A nanobody against an archaeal cyclophilin-like domain-containing protein

Target, the cyclophilin-like domain-containing protein (possibly a single domain of it): MKYRVILETKDGVLAVLIIDGIKAPLCTSKLIGNIPSKCRVYRIGEGLVEIPLGASSILEKPTTRVEVGDVFYSPSTKSIYIALKSQRLTRRVTILGRLEHDEYLHTLRNLKEGLRVNIKVEAQ

Starting nanobody, numbered sequentially along the chain: QVKLEESGGGSVQAGGSLRLSCAASGHISSNKIMGWFRQVPGKEREGVARIERVSGSTWYADSVRDRFTISQDNAKNTVYLQMNSLKLEDTAIYYCTLGHLLLVPNEDGYLVWGQGTQVTVSS

The two are predicted to dock like this:
Amino acid sequence: MKYRVILETKDGVLAVLIIDGIKAPLCTSKLIGNIPSKCRVYRIGEGLVEIPLGASSILEKPTTRVEVGDVFYSPSTKSIYIALKSQRLTRRVTILGRLEHDEYLHTLRNLKEGLRVNIKVEAQ
Amino acid sequence: QVKLEESGGGSVQAGGSLRLSCAASGHISSNKIMGWFRQVPGKEREGVARIERVSGSTWYADSVRDRFTISQDNAKNTVYLQMNSLKLEDTAIYYCTLGHLLLVPNEDGYLVWGQGTQVTVSS
């Protein structure tokens, strides 16, 4: 089952994440229960957007390598991330899915630090 | 944009102590790592100590272990480096740094750097 996770600001949709419950069903199941949520999102250097949900979940099919557009979860930070470039990380993470459209990368690469977002789920 | 402001550098006799402070301004996520690098004249920059903001976990270079202590005041977005039993070899420019838990803490990864503060140890 795929989930559309929508990040909204006061000015409209910032991005949509497609989280695939087949890739990491246990990790995804635990995370979806913490949405809807609100948080501030951060651009971390040129490589990541950080969505600090504060939600506990697990490593599942773990990897240290992420590709541009990947959406992944880190238990070490209790946060979801969007990869803005392909890179190797210092910790293992769970790949959850991808950005719905690459067009969101432009906006995300120019993100102001600490932008407030509402996070919603649309199940299919 | 995050800015890092170091203070507490100066001159001290060998065996003495100094305390460095670094305050970060701007928004800082909880998943950041603050720390210190130093550059000894004629050498490349090296990591000295760092602390994870949430867990409080620390790391120290072998050359300073047991002599230096890193600590933090997260309410003030400030880290401290207590430097005891200073040696001539500790003479360097000390840089405050801000990194991220998931990224390598070096020039190839992600780091924000302070402007540096000079520490000079004399005999």

Every structure and binding outcome described here was predicted by computation, and none was measured.

The first candidate changed the nanobody's His27 to Val in CDR1, and His100 to Tyr and Leu101 to Asn in CDR3. It came out far behind the starting design in the prediction, with no reliable binding geometry. His27 had rested against the target's Tyr42, and Leu101 against its Ser76, Thr77 and Arg91. His100 had lain over the target's Ile44 and Tyr81 while hydrogen bonding to its Glu50. A longer tyrosine may not have fitted there, but any of the substitutions could have been responsible. The starting design remained the parent.

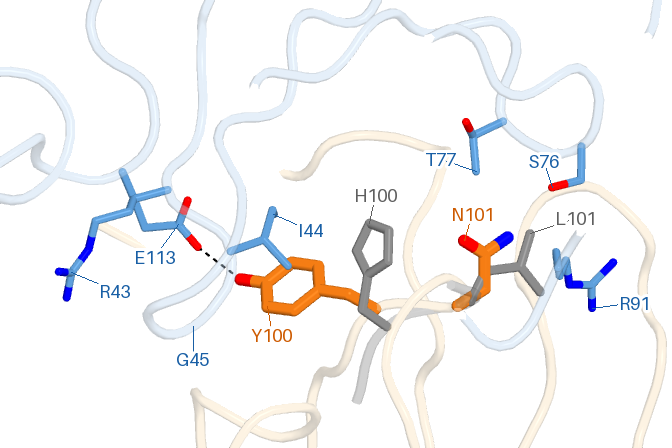
His100 to Tyr and Leu101 to Asn near the target's Ile44, Ser76, Thr77 and Arg91, with old side chains gray, new ones orange and target residues blue. Here and below, any dashes link polar atoms that lie close in one sampled model; the description keeps to bonds found in a majority of the models.

With Glu52 to Tyr in CDR2, and Leu101 to Ile and Leu111 to Phe in CDR3, predicted affinity rose. Position 52 gave up a salt bridge to the target's Arg91, while Ile101 kept the backbone hydrogen bond to target Thr90. Leu111 had made no steady contact, but the phenylalanine ring reached the target's Ile44 and Gly45, plausibly covering exposed nonpolar surface. The binder's Val2 and Lys32 also engaged target Glu113, the latter through a salt bridge, and its His27 met target Gly114. This candidate became the parent.

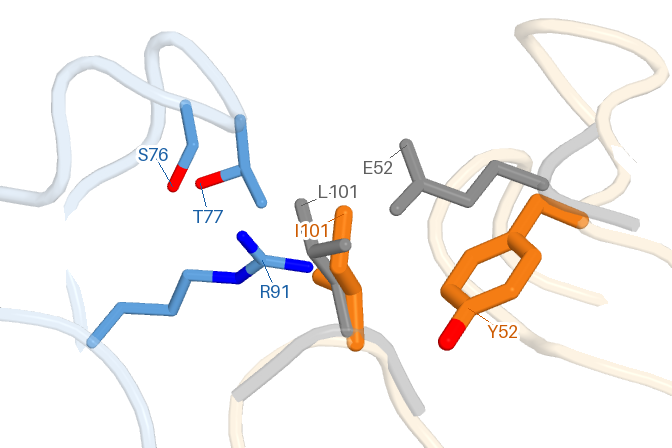
Leu101 to Ile and Glu52 to Tyr, with the target's Ser76, Thr77 and Arg91.

Asn31 to Leu in CDR1, together with Leu102 to Tyr and Val104 to Leu in CDR3, underperformed badly in silico and could not be placed with confidence. Leucine cannot supply the side-chain hydrogen bonding that Asn31 offered the target's Glu50. Leu102 had nestled among the target's Ser74, Tyr81 and Arg91, with its backbone bonded to target Thr90, and a tyrosine may have crowded that site. The individual effects could not be separated, and the parent was kept.

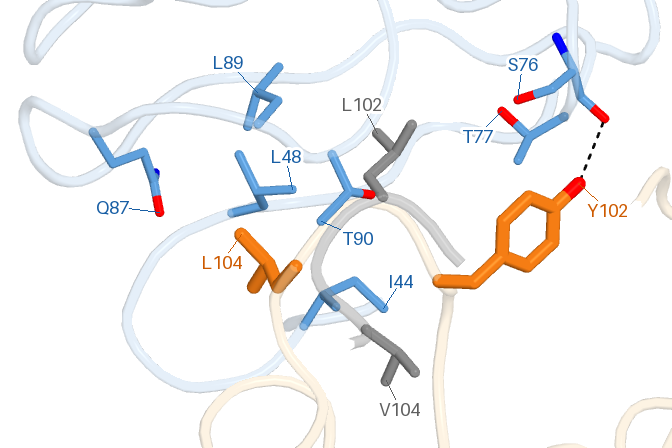
Leu102 to Tyr and Val104 to Leu, with the target's Leu48, Ser76, Thr77 and Thr90.

Phe111 to Tyr left predicted affinity essentially unchanged. Either ring lay against the target's Ile44 and Gly45, so the added hydroxyl seemed tolerated without being useful. The salt bridge from the binder's Lys32 to target Glu113 disappeared at no evident net cost. Phenylalanine stayed.

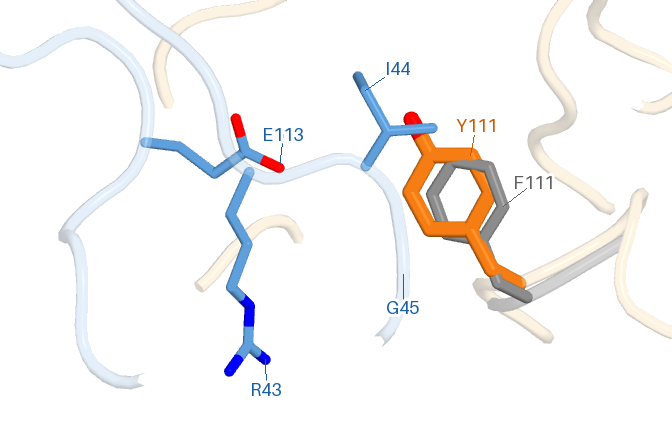
Phe111 to Tyr beside the target's Ile44 and Gly45.

The next candidate combined Ser29 to Met in CDR1 with Ile101 to Asp and Leu102 to Thr. Predicted affinity fell sharply, and no dependable complex emerged. Methionine removed the hydroxyl of a residue that had hydrogen bonded to the target's Glu50 beside its Tyr42. The other substitutions put polar groups where hydrocarbon had met the target, probably making the loop costlier to strip of water. None was retained.

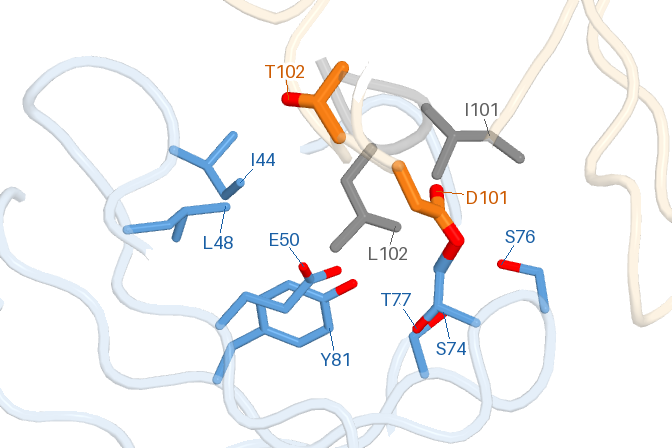
Leu102 to Thr and Ile101 to Asp, with the target's Ser74, Ser76, Thr77 and Tyr81.

Returning Tyr52 to Glu and changing Val104 to Pro gave a candidate that outperformed the parent in silico. Like the tyrosine, the restored glutamate only grazed the target's Arg91. Val104 had made a backbone hydrogen bond to the target's Thr90, whereas proline, which has no amide hydrogen, leaned against that residue. Its ring may have stiffened CDR3 in a suitable shape, although it was not tested alone. Both substitutions were carried forward.

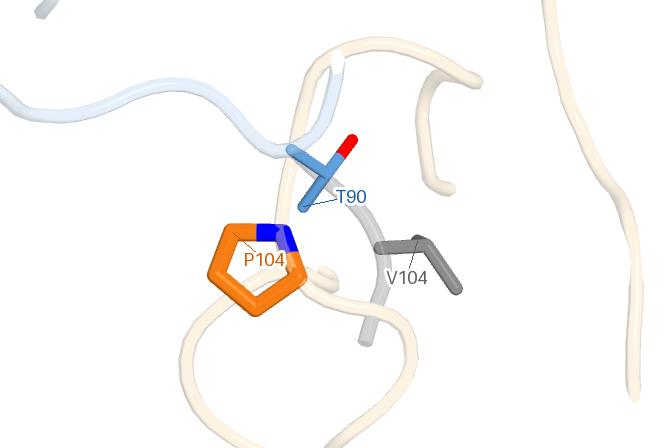
Val104 to Pro next to the target's Thr90.

When Leu102 to Gly was made alone, the candidate came out far behind in the prediction and lacked a credible pose. Glycine has the backbone groups needed to bond with the target's Thr90, but nothing to fill the space among its Ser74, Tyr81 and Arg91. The leucine side chain thus appeared to be an anchor, perhaps also holding the backbone in position, and it was kept.

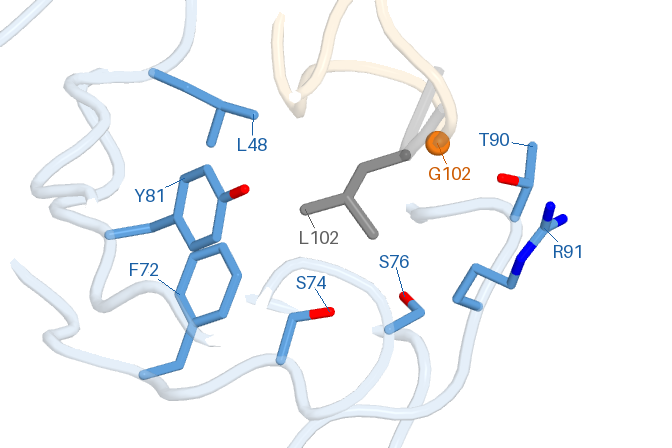
Leu102 to Gly, laid onto the parent's pose, with the target's Ser74, Tyr81, Thr90 and Arg91.

Predicted affinity was much lower after the single substitution Phe111 to Leu. Steady contact between this position and the target's Ile44 and Gly45 vanished, and the binder's His27 and Lys32 drew away from target Arg40 and Ile44, respectively. New contacts of binder Leu103 with target Leu48, and binder Tyr110 with target Lys85, did not compensate. Hydrophobicity alone was evidently insufficient, and the broad, flat ring stayed in the parent.

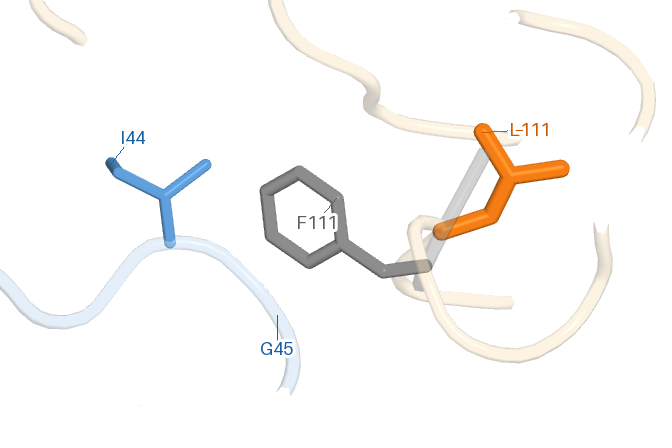
Phe111 to Leu beside the target's Ile44 and Gly45.

A candidate carrying Leu102 to Val, Pro104 to Leu and Phe111 to Leu underperformed by a wide margin in silico, with no trustworthy binding arrangement. It shortened the anchor, freed the backbone beside the target's Thr90 and removed the ring from target Ile44. Since the last change had been damaging alone, little could be concluded about the others. The parent stood.

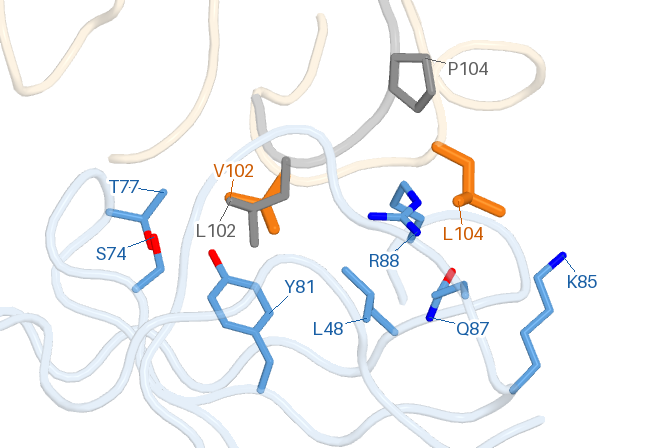
Leu102 to Val and Pro104 to Leu, with the target's Leu48, Ser74, Tyr81 and Gln87.

Pairing Val54 to Ile in CDR2 with Phe111 to Leu put the candidate behind in the prediction. Neither residue at position 54 engaged the target steadily, and Leu111 again failed to hold the target's Ile44 and Gly45. The deficit was smaller than with Leu111 alone, which the contacts did not explain. The pair was dropped.

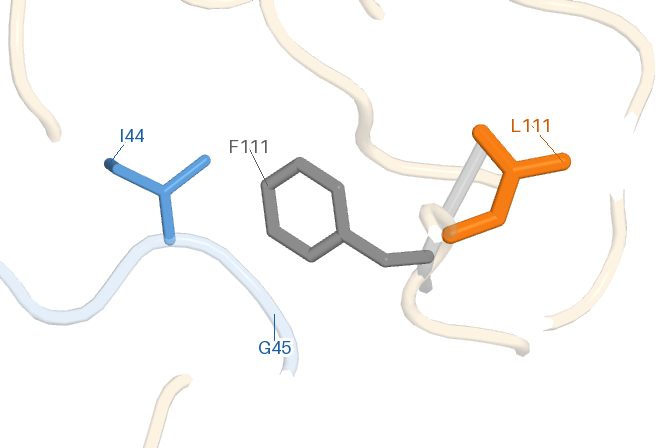
Phe111 to Leu, with the target's Ile44 and Gly45.

Asn31 to Ala with Ile101 to Leu performed about as well as the parent in silico. Alanine still touched the target's Thr77 but lost the hydrogen bonds to its Glu50 and Ser79. Leu101 kept the backbone bond to target Thr90 and traded target Thr77 for Arg91. Unless the effects cancelled, the asparagine's bonds were dispensable and either branched residue suited position 101. The parent was unchanged.

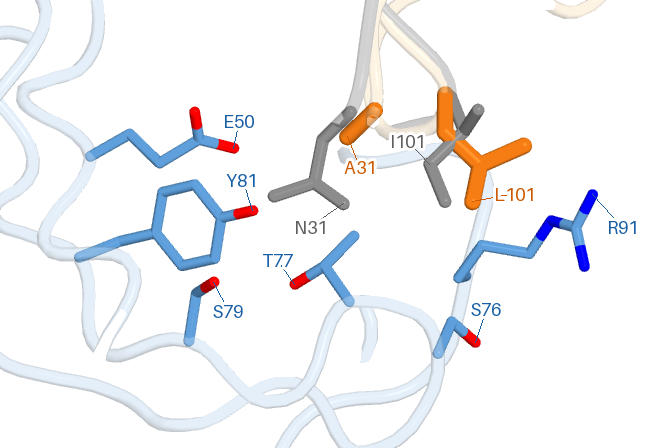
Ile101 to Leu and Asn31 to Ala, with the target's Glu50, Ser76, Thr77, Ser79 and Arg91.

Predicted affinity fell steeply with Leu102 to Val and Phe111 to Val. Val102 retained the target's Tyr81 and the backbone pairing with its Thr90, but no longer reached its Ser74 or Arg91. Val111 touched target Gly45 without Ile44, and the binder's Ile101 lost its bond to target Thr90. Both valines appeared too short for their sites, and neither was adopted.

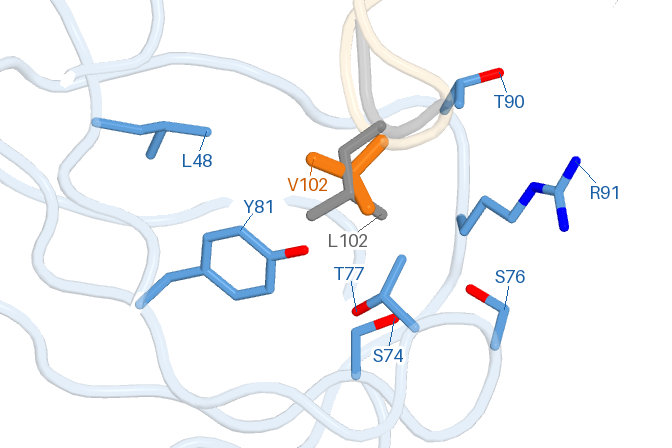
Leu102 to Val among the target's Ser74, Tyr81, Thr90 and Arg91.

Lys32 to Leu, in CDR1, came out far ahead in the prediction. The lysine had lain against the target's Ile44, which leucine merely brushed, so added contact did not explain the gain. One possibility is that lysine, no longer in a steady salt bridge, paid a price for holding its charge beside a nonpolar surface. This candidate became the parent.

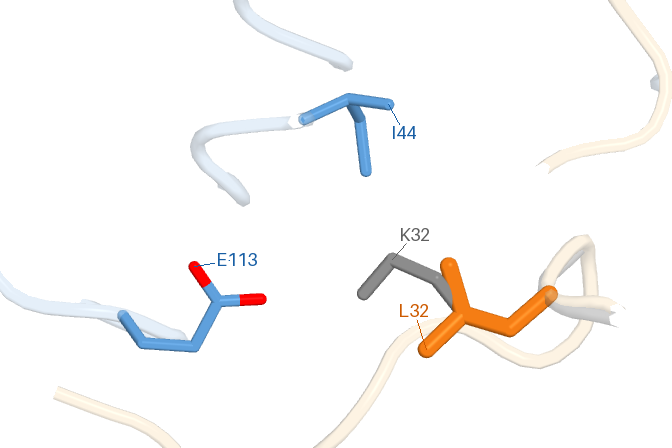
Lys32 to Leu, with the target's Ile44 and Glu113.

For Ile28 to Val in CDR1, with Ile101 to Phe and Leu103 to Ile in CDR3, predicted affinity was far lower. Position 28 remained only marginally in touch with the target's Tyr42. Phe101 spread from target Thr77 to Ser76 and Arg91, and Ile103 settled against target Leu48, which leucine had only skimmed. These fuller contacts did not account for the loss, though strain in the loop was conceivable. The parent was kept.

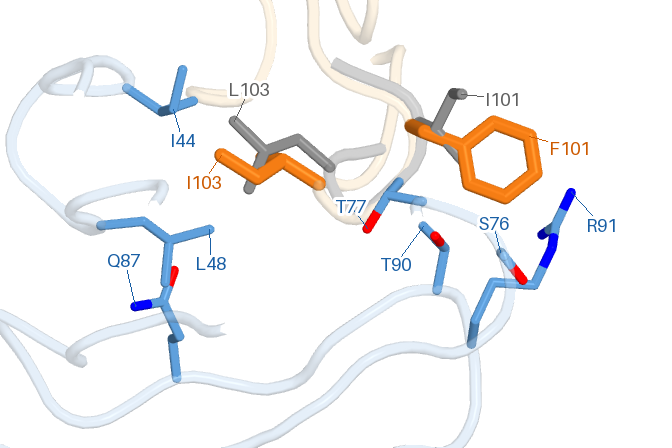
Ile101 to Phe and Leu103 to Ile, with the target's Leu48, Ser76, Thr77 and Arg91.

Leu103 to Lys with Phe111 to Gln underperformed in silico. Lys103 gained a hydrogen bond to the target's Gln87 but brought its positive charge close to target Lys85. Gln111 met target Gly45 and missed Ile44. Repulsion and loss of the ring could each have contributed, and neither substitution was kept.

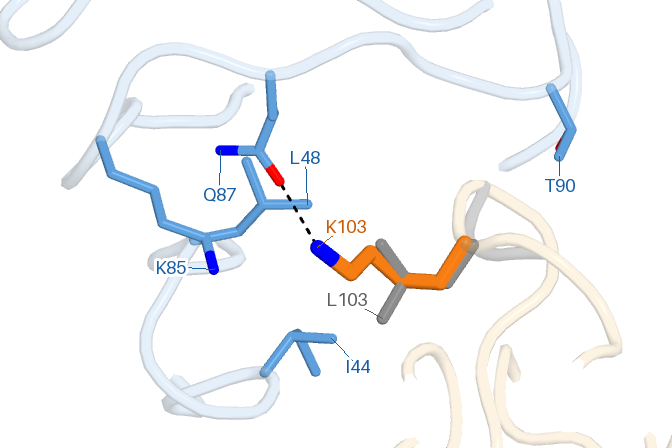
Leu103 to Lys near the target's Leu48, Lys85 and Gln87.

The best design overall was the candidate that introduced Leu32. It differed from the start by Lys32 to Leu, Leu101 to Ile, Val104 to Pro and Leu111 to Phe, and had a much higher predicted affinity and a confidently modelled interface.

Its sequence: QVKLEESGGGSVQAGGSLRLSCAASGHISSNLIMGWFRQVPGKEREGVARIERVSGSTWYADSVRDRFTISQDNAKNTVYLQMNSLKLEDTAIYYCTLGHILLPPNEDGYFVWGQGTQVTVSS

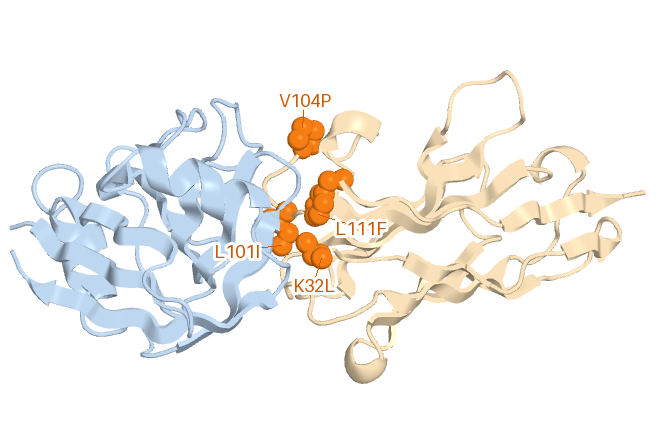
The final complex, with the target pale blue, the nanobody pale orange and side chains that differ from the start as orange spheres.

The predictions favored a binder with leucine at 102, seated among the target's Ser74, Tyr81 and Arg91, and with the backbone of 101 and 102 bonded to target Thr90. They favored an aromatic ring at binder position 111, over target Ile44 and Gly45, and leucine rather than lysine at 32. Isoleucine or leucine at 101 and proline at 104 were also suitable, though tested only in combination. The binder's Ser29 and His100 hydrogen bonded to target Glu50 and were replaced only in candidates that fell far behind, whereas its Asn31 seemed more forgiving. The predictions argued against shrinking the side chains at 102 or 111 and, less conclusively, against polar residues at 101 and 102 or a positive charge near the target's Lys85.